Designing a minibinder against a flavodoxin domain-containing protein

Our target is a flavodoxin domain-containing protein from Eubacteriales, and the sequence we use may be just one domain of it. The binding site combines a helical surface rich in aromatic side chains with neighbouring hydrophobic strand and loop residues.

Here is the target: MIGIYFSGTGNTEYCIKKFVSVYAPGSPIISIEDNSILEAINQHQEIIFAYPIYYSNLPKIVRDFIVKNHTVWYGKRIFLLRLWDYLVGMELDLVPD

And here is our starting design, a helical minibinder of 93 residues: NFLKMYALATAVQLDEALPSGSAKLDDKFEDELEEFYDKMVKDLGVSDDDADDLEDLYDDVKDEFKKGDRKGKKRKAIKFLNRAMEIIRKSLQ

Here is the predicted structure of the unmutated complex.
Amino acid sequence: MIGIYFSGTGNTEYCIKKFVSVYAPGSPIISIEDNSILEAINQHQEIIFAYPIYYSNLPKIVRDFIVKNHTVWYGKRIFLLRLWDYLVGMELDLVPD
Amino acid sequence: NFLKMYALATAVQLDEALPSGSAKLDDKFEDELEEFYDKMVKDLGVSDDDADDLEDLYDDVKDEFKKGDRKGKKRKAIKFLNRAMEIIRKSLQ
Repeated sequence: MIGIYFSGTGNTEYCIKKFVSVYAPGSPIISIEDNSILEAINQHQEIIFAYPIYYSNLPKIVRDFIVKNHTVWYGKRIFLLRLWDYLVGMELDLVPD
Repeated sequence: NFLKMYALATAVQLDEALPSGSAKLDDKFEDELEEFYDKMVKDLGVSDDDADDLEDLYDDVKDEFKKGDRKGKKRKAIKFLNRAMEIIRKSLQ
């Protein structure tokens, strides 16, 4: 498993690191802004992708990353860890394709 | 299992909110903890012993939210969440 994230304030980075330390200890965690991100994703079949939600909106940098690299997601098990404020909780989704 | 991952993500979010000096430990936050507790016991299929542990810790949270100061509320909530994350970790092995 690999953890990938975008984090504007550090809260998302903290949450994915803690999540991975419990669910899949020892798995690599890398920012989507890292130059080696695509190579890292291609080496794994199971991905947890963490990012914040701002007023029910997907951040532009996250949307652009997903769309620009659309082929990298094929054939993978992808879990989305979407972070809202603490009053709404977190949303975890399994992507079907 | 997907439900266990969802419960873990919820526990992590709540745990992150607690260290913040801006986290409001009010009735709404307590309602979020109650929903999480109910999901652990009703939906995750935890053992009877683990359910008893969580019930004891959650009862302490409820009592503290009636009486306690901010430190007491925070301490009890953290203890409950840490135990819940430990139970989820065991169930994923």

All the structures and binding effects are computed rather than measured, so they could be mistaken. Each round mutates the best design so far, which I call the working design, and is compared with it.

We begin with Val12→Ala, in the binder's first helix. In terms of predicted binding, it makes the binder far inferior to the working design. Valine nestles against the target's Cys15, Lys18 and Phe19, whereas with alanine no reliable bound arrangement emerges. Those two methyl groups seem to supply essential packing, and we keep valine.

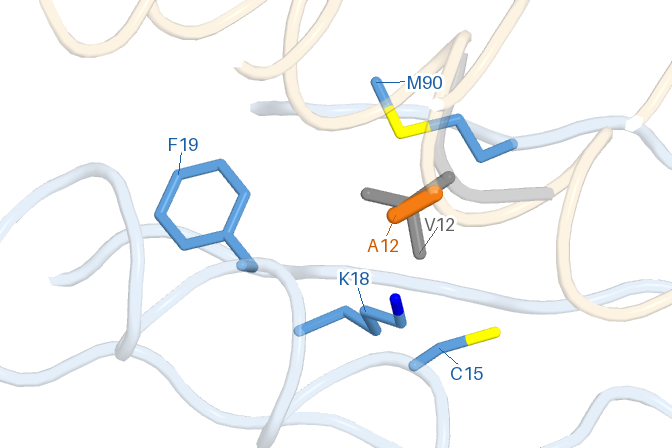
Val12→Ala is shown with the old side chain gray, the new one orange, and target residues Cys15, Lys18, Phe19 and Met90 blue. Only one of the repeated predictions is pictured each time, with dashes for its possible hydrogen bonds; the text counts only contacts that most of the models share.

Next, Tyr6→Asn, in the same helix, is expected to leave the binder holding the target more tightly. Tyrosine only grazes the target's Met90 and Leu92, asparagine grazes Leu92 alone, and binder Ala9 loses its contact with target Phe19. These contacts don't explain the gain, but Asn6 joins the working design.

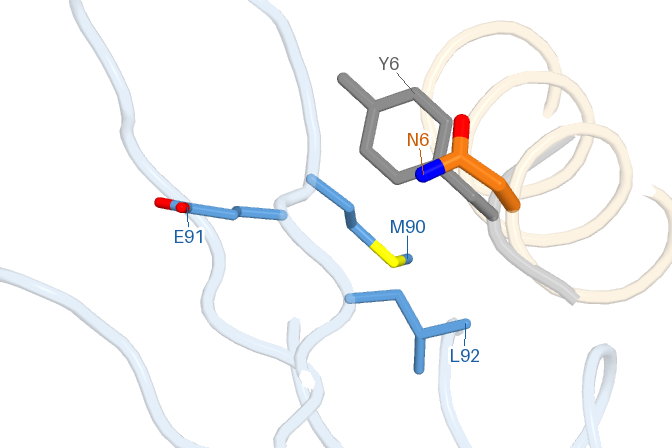
Tyr6→Asn appears beside target Met90, Glu91 and Leu92.

Round three brings Pro19→Val, and the modelled binder now binds more readily. At this end of the first helix, proline hardly reaches target Tyr14, while valine rests against it. Hydrophobic contact with the tyrosine may help, as may freeing the backbone from proline's constraints. We carry Val19 forward.

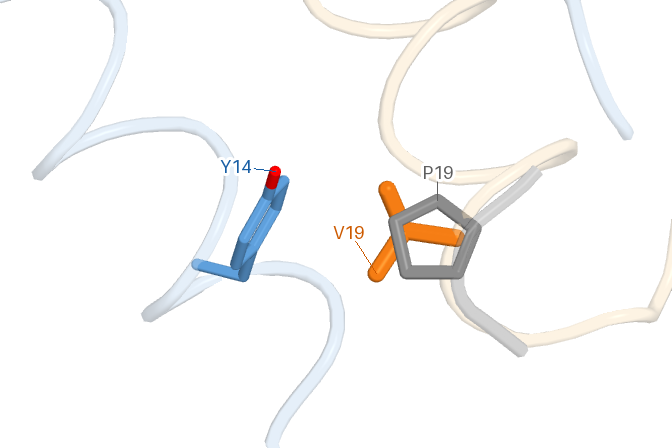
Pro19→Val is shown with target Tyr14.

Asp43→Asn, in the second helix, puts predicted binding on par with the working design. Neither side chain has a lasting contact with the target, which is probably why removing the charge matters little. Aspartate stays.

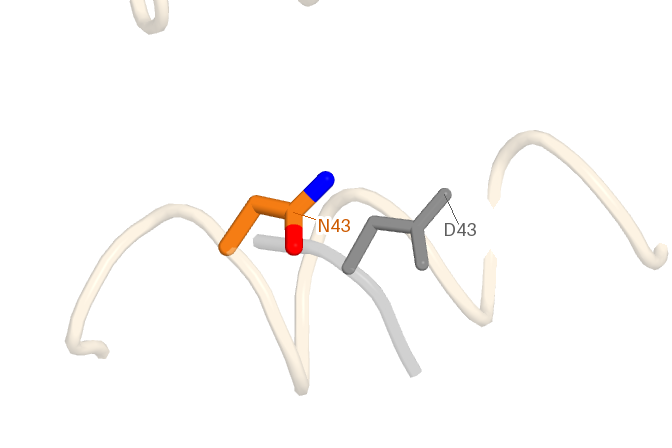
Asp43→Asn has no target residue close enough to draw.

Round five combines Met5→Leu/Gln13→Lys/Met85→Asp, and is expected to leave the binder attached less tightly. Leucine keeps methionine's partners, target Phe19, Tyr23 and Phe79. Gln13, also in the first helix, leans on target Val88, whereas lysine only brushes Val88 and Trp84. In the fourth helix, Asp85 swaps methionine's packing against target Lys18 for a salt bridge, still touching Val22. We can't single out a culprit, but the new salt bridge doesn't rescue the set, and we drop all three.

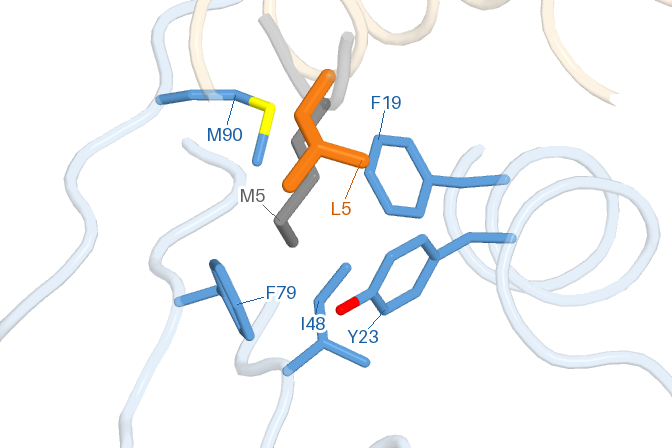
Met5→Leu is seen among target Phe19, Tyr23, Ile48, Phe79 and Met90.

With Glu32→His, in the second helix, the binder is predicted to bind much as before. Both side chains merely skim target Leu87. Elsewhere, binder Asp15 gains a salt bridge to target Lys18, while binder Val19 loses touch with target Tyr14. Those changes may offset each other, and histidine is not adopted.

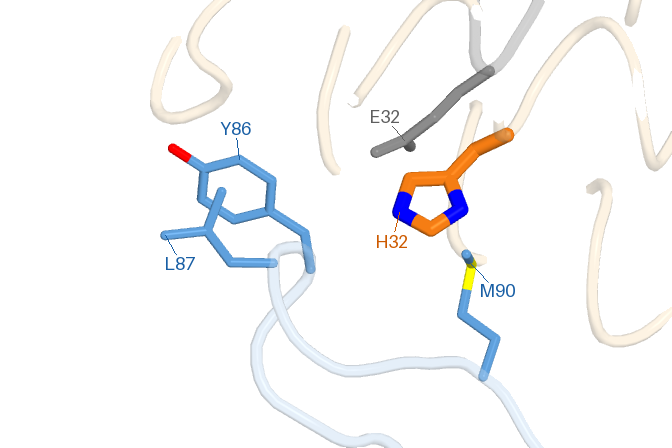
Glu32→His appears with target Tyr86, Leu87 and Met90.

At the same position, Glu32→Gln comes out level with the working design in computed binding. Glutamine has roughly glutamate's shape without its charge, and makes the same glancing contact with target Leu87. The charge seems unimportant here, and the working design is unchanged.

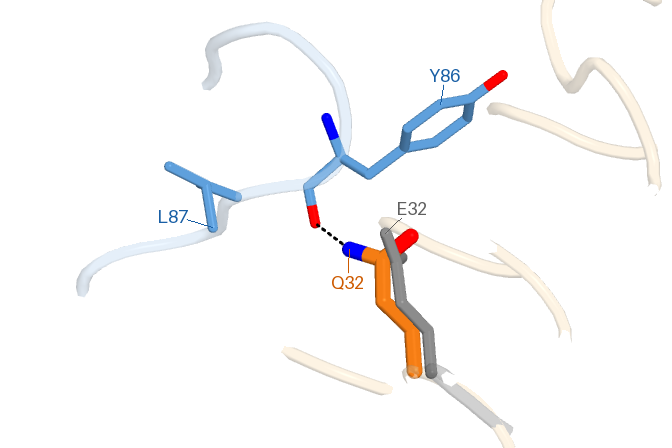
Glu32→Gln is shown near target Tyr86 and Leu87.

Round eight, Glu32→Met/Lys39→Val/Ala77→Gly, is predicted to leave the binder gripping more tightly. Where glutamate skimmed target Leu87, methionine settles against target Tyr86, although binder Phe2 loses contact with target Leu92. Positions 39 and 77, in the second and fourth helices, have no persistent target contact before or after. Methionine's flexible, sulfur-containing chain suits an aromatic neighbour, so it offers a plausible explanation, but its effect isn't isolated. All three mutations go forward together.

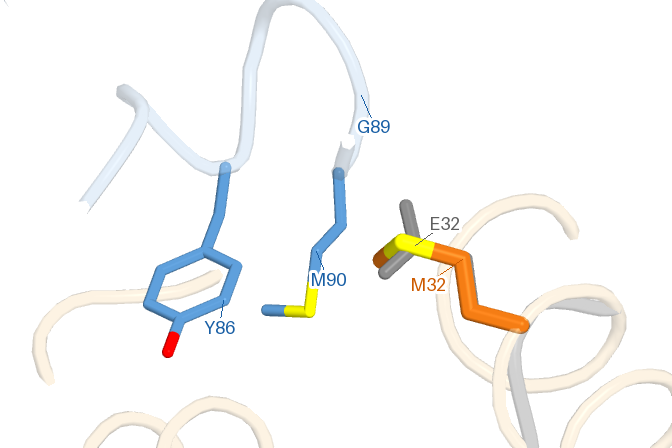
Glu32→Met is shown with target Tyr86, Gly89 and Met90, the old binder laid onto the new pose.

Make the mutation Thr10→Val, and the modelled binder binds about as readily as before. This replaces a hydroxyl with a methyl group in the first helix, but neither residue engages the target consistently. We stay with threonine.

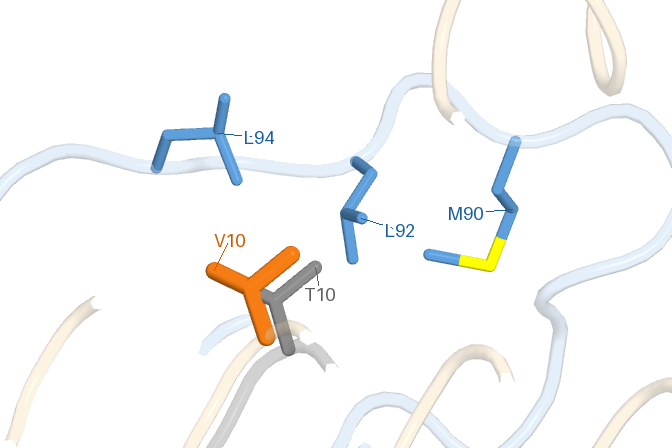
Thr10→Val appears with target Met90, Leu92 and Leu94.

Next door, Ala9→Leu makes the binder inferior to the working design in predicted binding. Alanine sits against target Phe79, while leucine instead reaches Phe19, Leu81, Glu91 and Leu92. The binder's Phe2, Met5 and Asn6 also pick up target Leu92, but its Met85 loses target Val22. Perhaps the larger side chain disturbs a close fit, so that touching more of the target brings no benefit. Leucine is set aside.

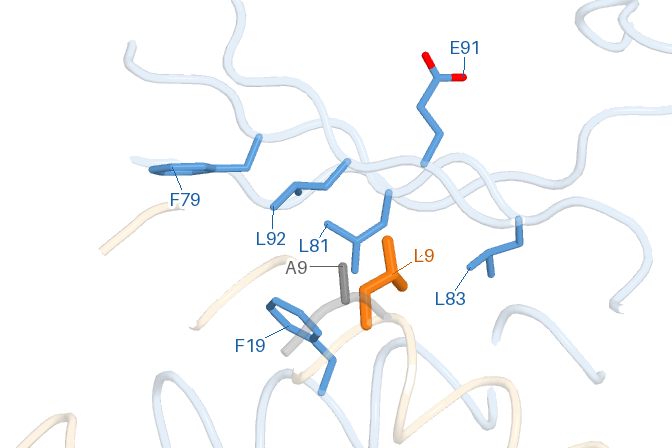
Ala9→Leu is seen among target Phe19, Phe79, Leu81, Leu83, Glu91 and Leu92.

Ala9→Gly is expected to leave the binder holding on less tightly. Alanine's contact with target Phe79 disappears, and glycine scarcely meets Phe19 and Leu81. Glycine also tends to destabilize helices. Taken with leucine, this suggests that the position favors a small side chain that supports the helix, so alanine remains.

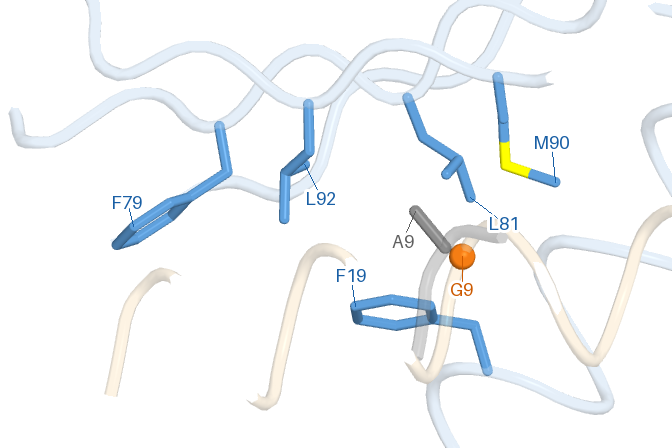
Ala9→Gly is shown with target Phe19, Phe79, Leu81, Met90 and Leu92.

Round twelve introduces Val46→Ile, in a binder loop, and computed binding is much as before. Neither residue holds a contact with the target. Binder Met32 does gain one with target Leu92, to no evident advantage, and we keep valine.

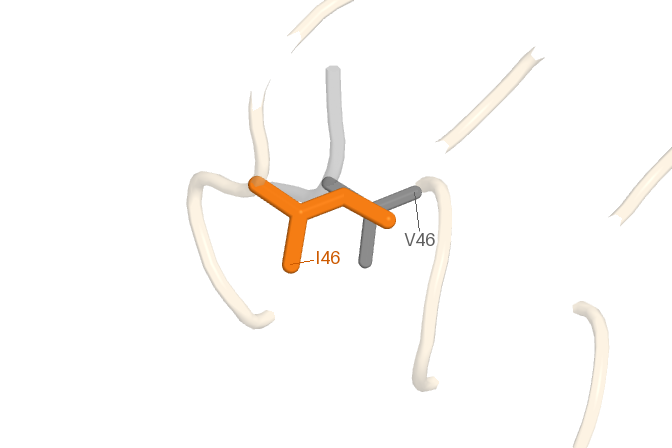
Val46→Ile is shown with no target residue near enough to include.

Back in the first helix, Met5→Ile makes predicted binding far inferior to that of the working design. Methionine spans the target's Phe19, Tyr23 and Phe79, but isoleucine loses Phe79. It is shorter and branches next to the backbone, so it may fit these rings poorly. Leucine kept all these partners in round five, although that set also fell behind. Shape seems to matter beyond hydrophobicity, and methionine stays.

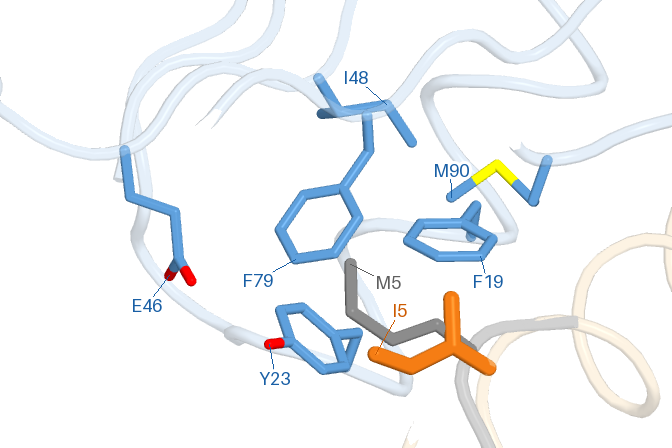
Met5→Ile appears among target Phe19, Tyr23, Glu46, Ile48, Phe79 and Met90.

Leu14→Phe, further along that helix, is expected to leave the binder bound about as tightly. Leucine only brushes target Tyr86, and phenylalanine does the same. The added ring apparently isn't placed to stack with the tyrosine, and we retain leucine.

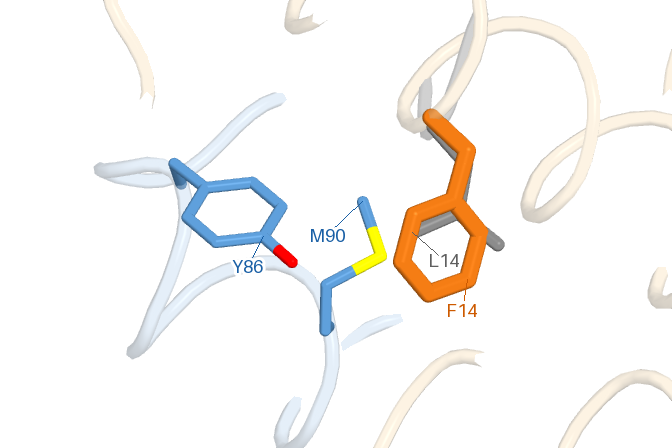
Leu14→Phe is shown near target Tyr86 and Met90.

With Glu16→Phe, also in the first helix, the modelled binder binds much as it did. Both side chains lie against target Asn11, Tyr14 and Cys15, while binder Val19 loses its contact with Tyr14. The position doesn't seem to need a negative charge, but with nothing gained, glutamate stays.

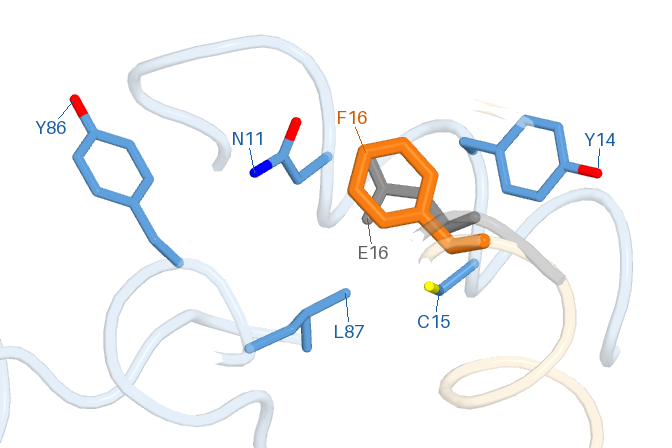
Glu16→Phe appears with target Asn11, Tyr14, Cys15, Tyr86 and Leu87.

Round sixteen, Thr10→Met/Gln13→Met/Arg89→Leu, makes the binder far inferior to the working design in computed binding. Position 10 still finds no stable partner. Gln13, which by now rests on target Leu83 and Tyr86, gives way to a methionine on Gly89 and Met90. In the fourth helix, leucine keeps arginine's contact with target Val22. The binder shifts on the target, and its Phe2 and Met5 gain target Leu92. Losing glutamine's fit could be responsible, but we can't separate the mutations, and none is kept.

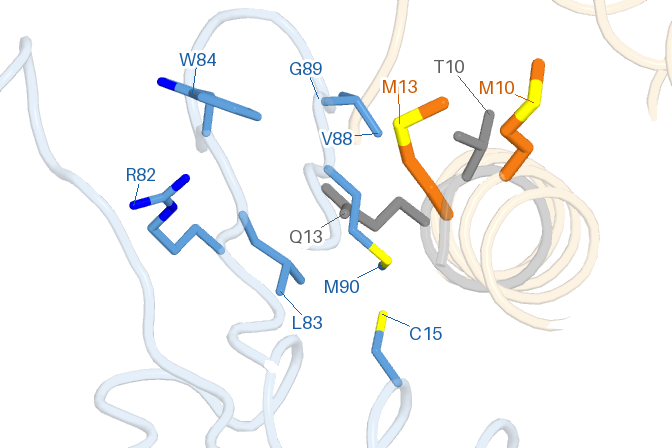
Gln13→Met/Thr10→Met is shown with target residues including Leu83, Trp84, Gly89 and Met90.

Glu16→Tyr is predicted to leave the binder holding on about as tightly. The binder shifts position, yet tyrosine meets the same target residues as glutamate: Asn11, Tyr14 and Cys15. As with phenylalanine, a ring seems tolerated without being rewarded, so we keep glutamate.

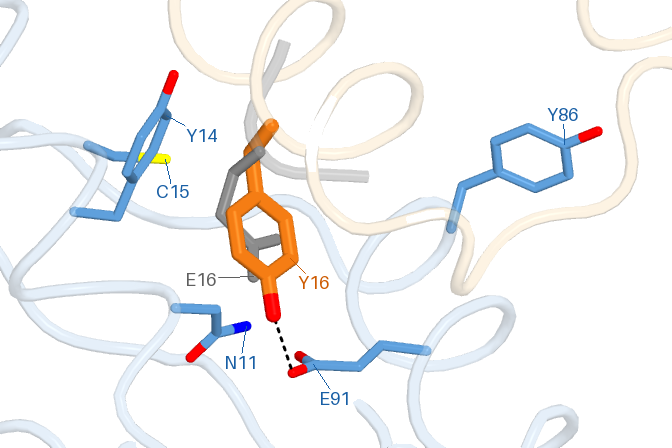
Glu16→Tyr appears beside target Asn11, Tyr14, Cys15, Tyr86 and Glu91.

The best design overall is therefore the one from round eight, carrying Tyr6→Asn/Pro19→Val/Glu32→Met/Lys39→Val/Ala77→Gly. It is predicted to bind far better than the starting design, and its interface is modelled with confidence.

Here is its sequence: NFLKMNALATAVQLDEALVSGSAKLDDKFEDMLEEFYDVMVKDLGVSDDDADDLEDLYDDVKDEFKKGDRKGKKRKGIKFLNRAMEIIRKSLQ

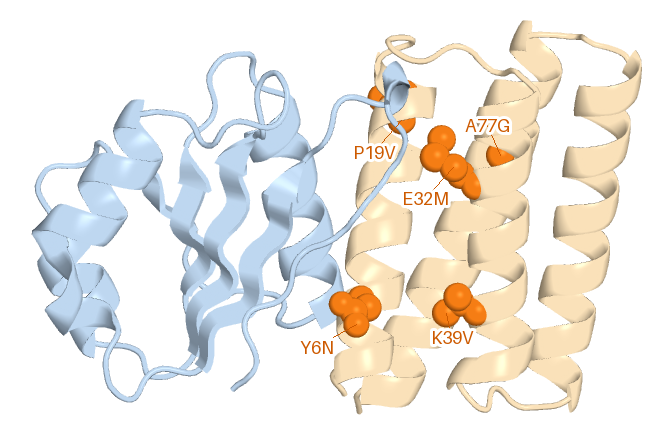
The final complex has the target pale blue and the binder pale orange, with side chains that differ from the start as orange spheres.

So what does this target want? The predictions favor a helix with a closely fitted hydrophobic face. On the binder, that means a long, flexible Met5 reaching target Phe19, Tyr23 and Phe79, a small Ala9 against Phe79, and a branched Val12 against Cys15, Lys18 and Phe19. Other modelled contacts were never tested individually: binder Leu8, Met85, Arg89 and Leu92 cover the target helix from Lys18 to Tyr23, binder Gln13 meets target Leu83 and Tyr86, and binder Asp15 hydrogen-bonds to target Tyr14 and forms a salt bridge with Lys18.

Around that face, the predictions favor valine at binder position 19 against target Tyr14, asparagine over tyrosine at position 6, and possibly methionine at 32 against target Tyr86. Position 16 accepts glutamate or an aromatic ring, and the single mutations tried away from the interface change little. What they advise against is trimming binder Val12 to alanine, replacing Met5 with isoleucine, or taking Ala9 up to leucine or down to glycine.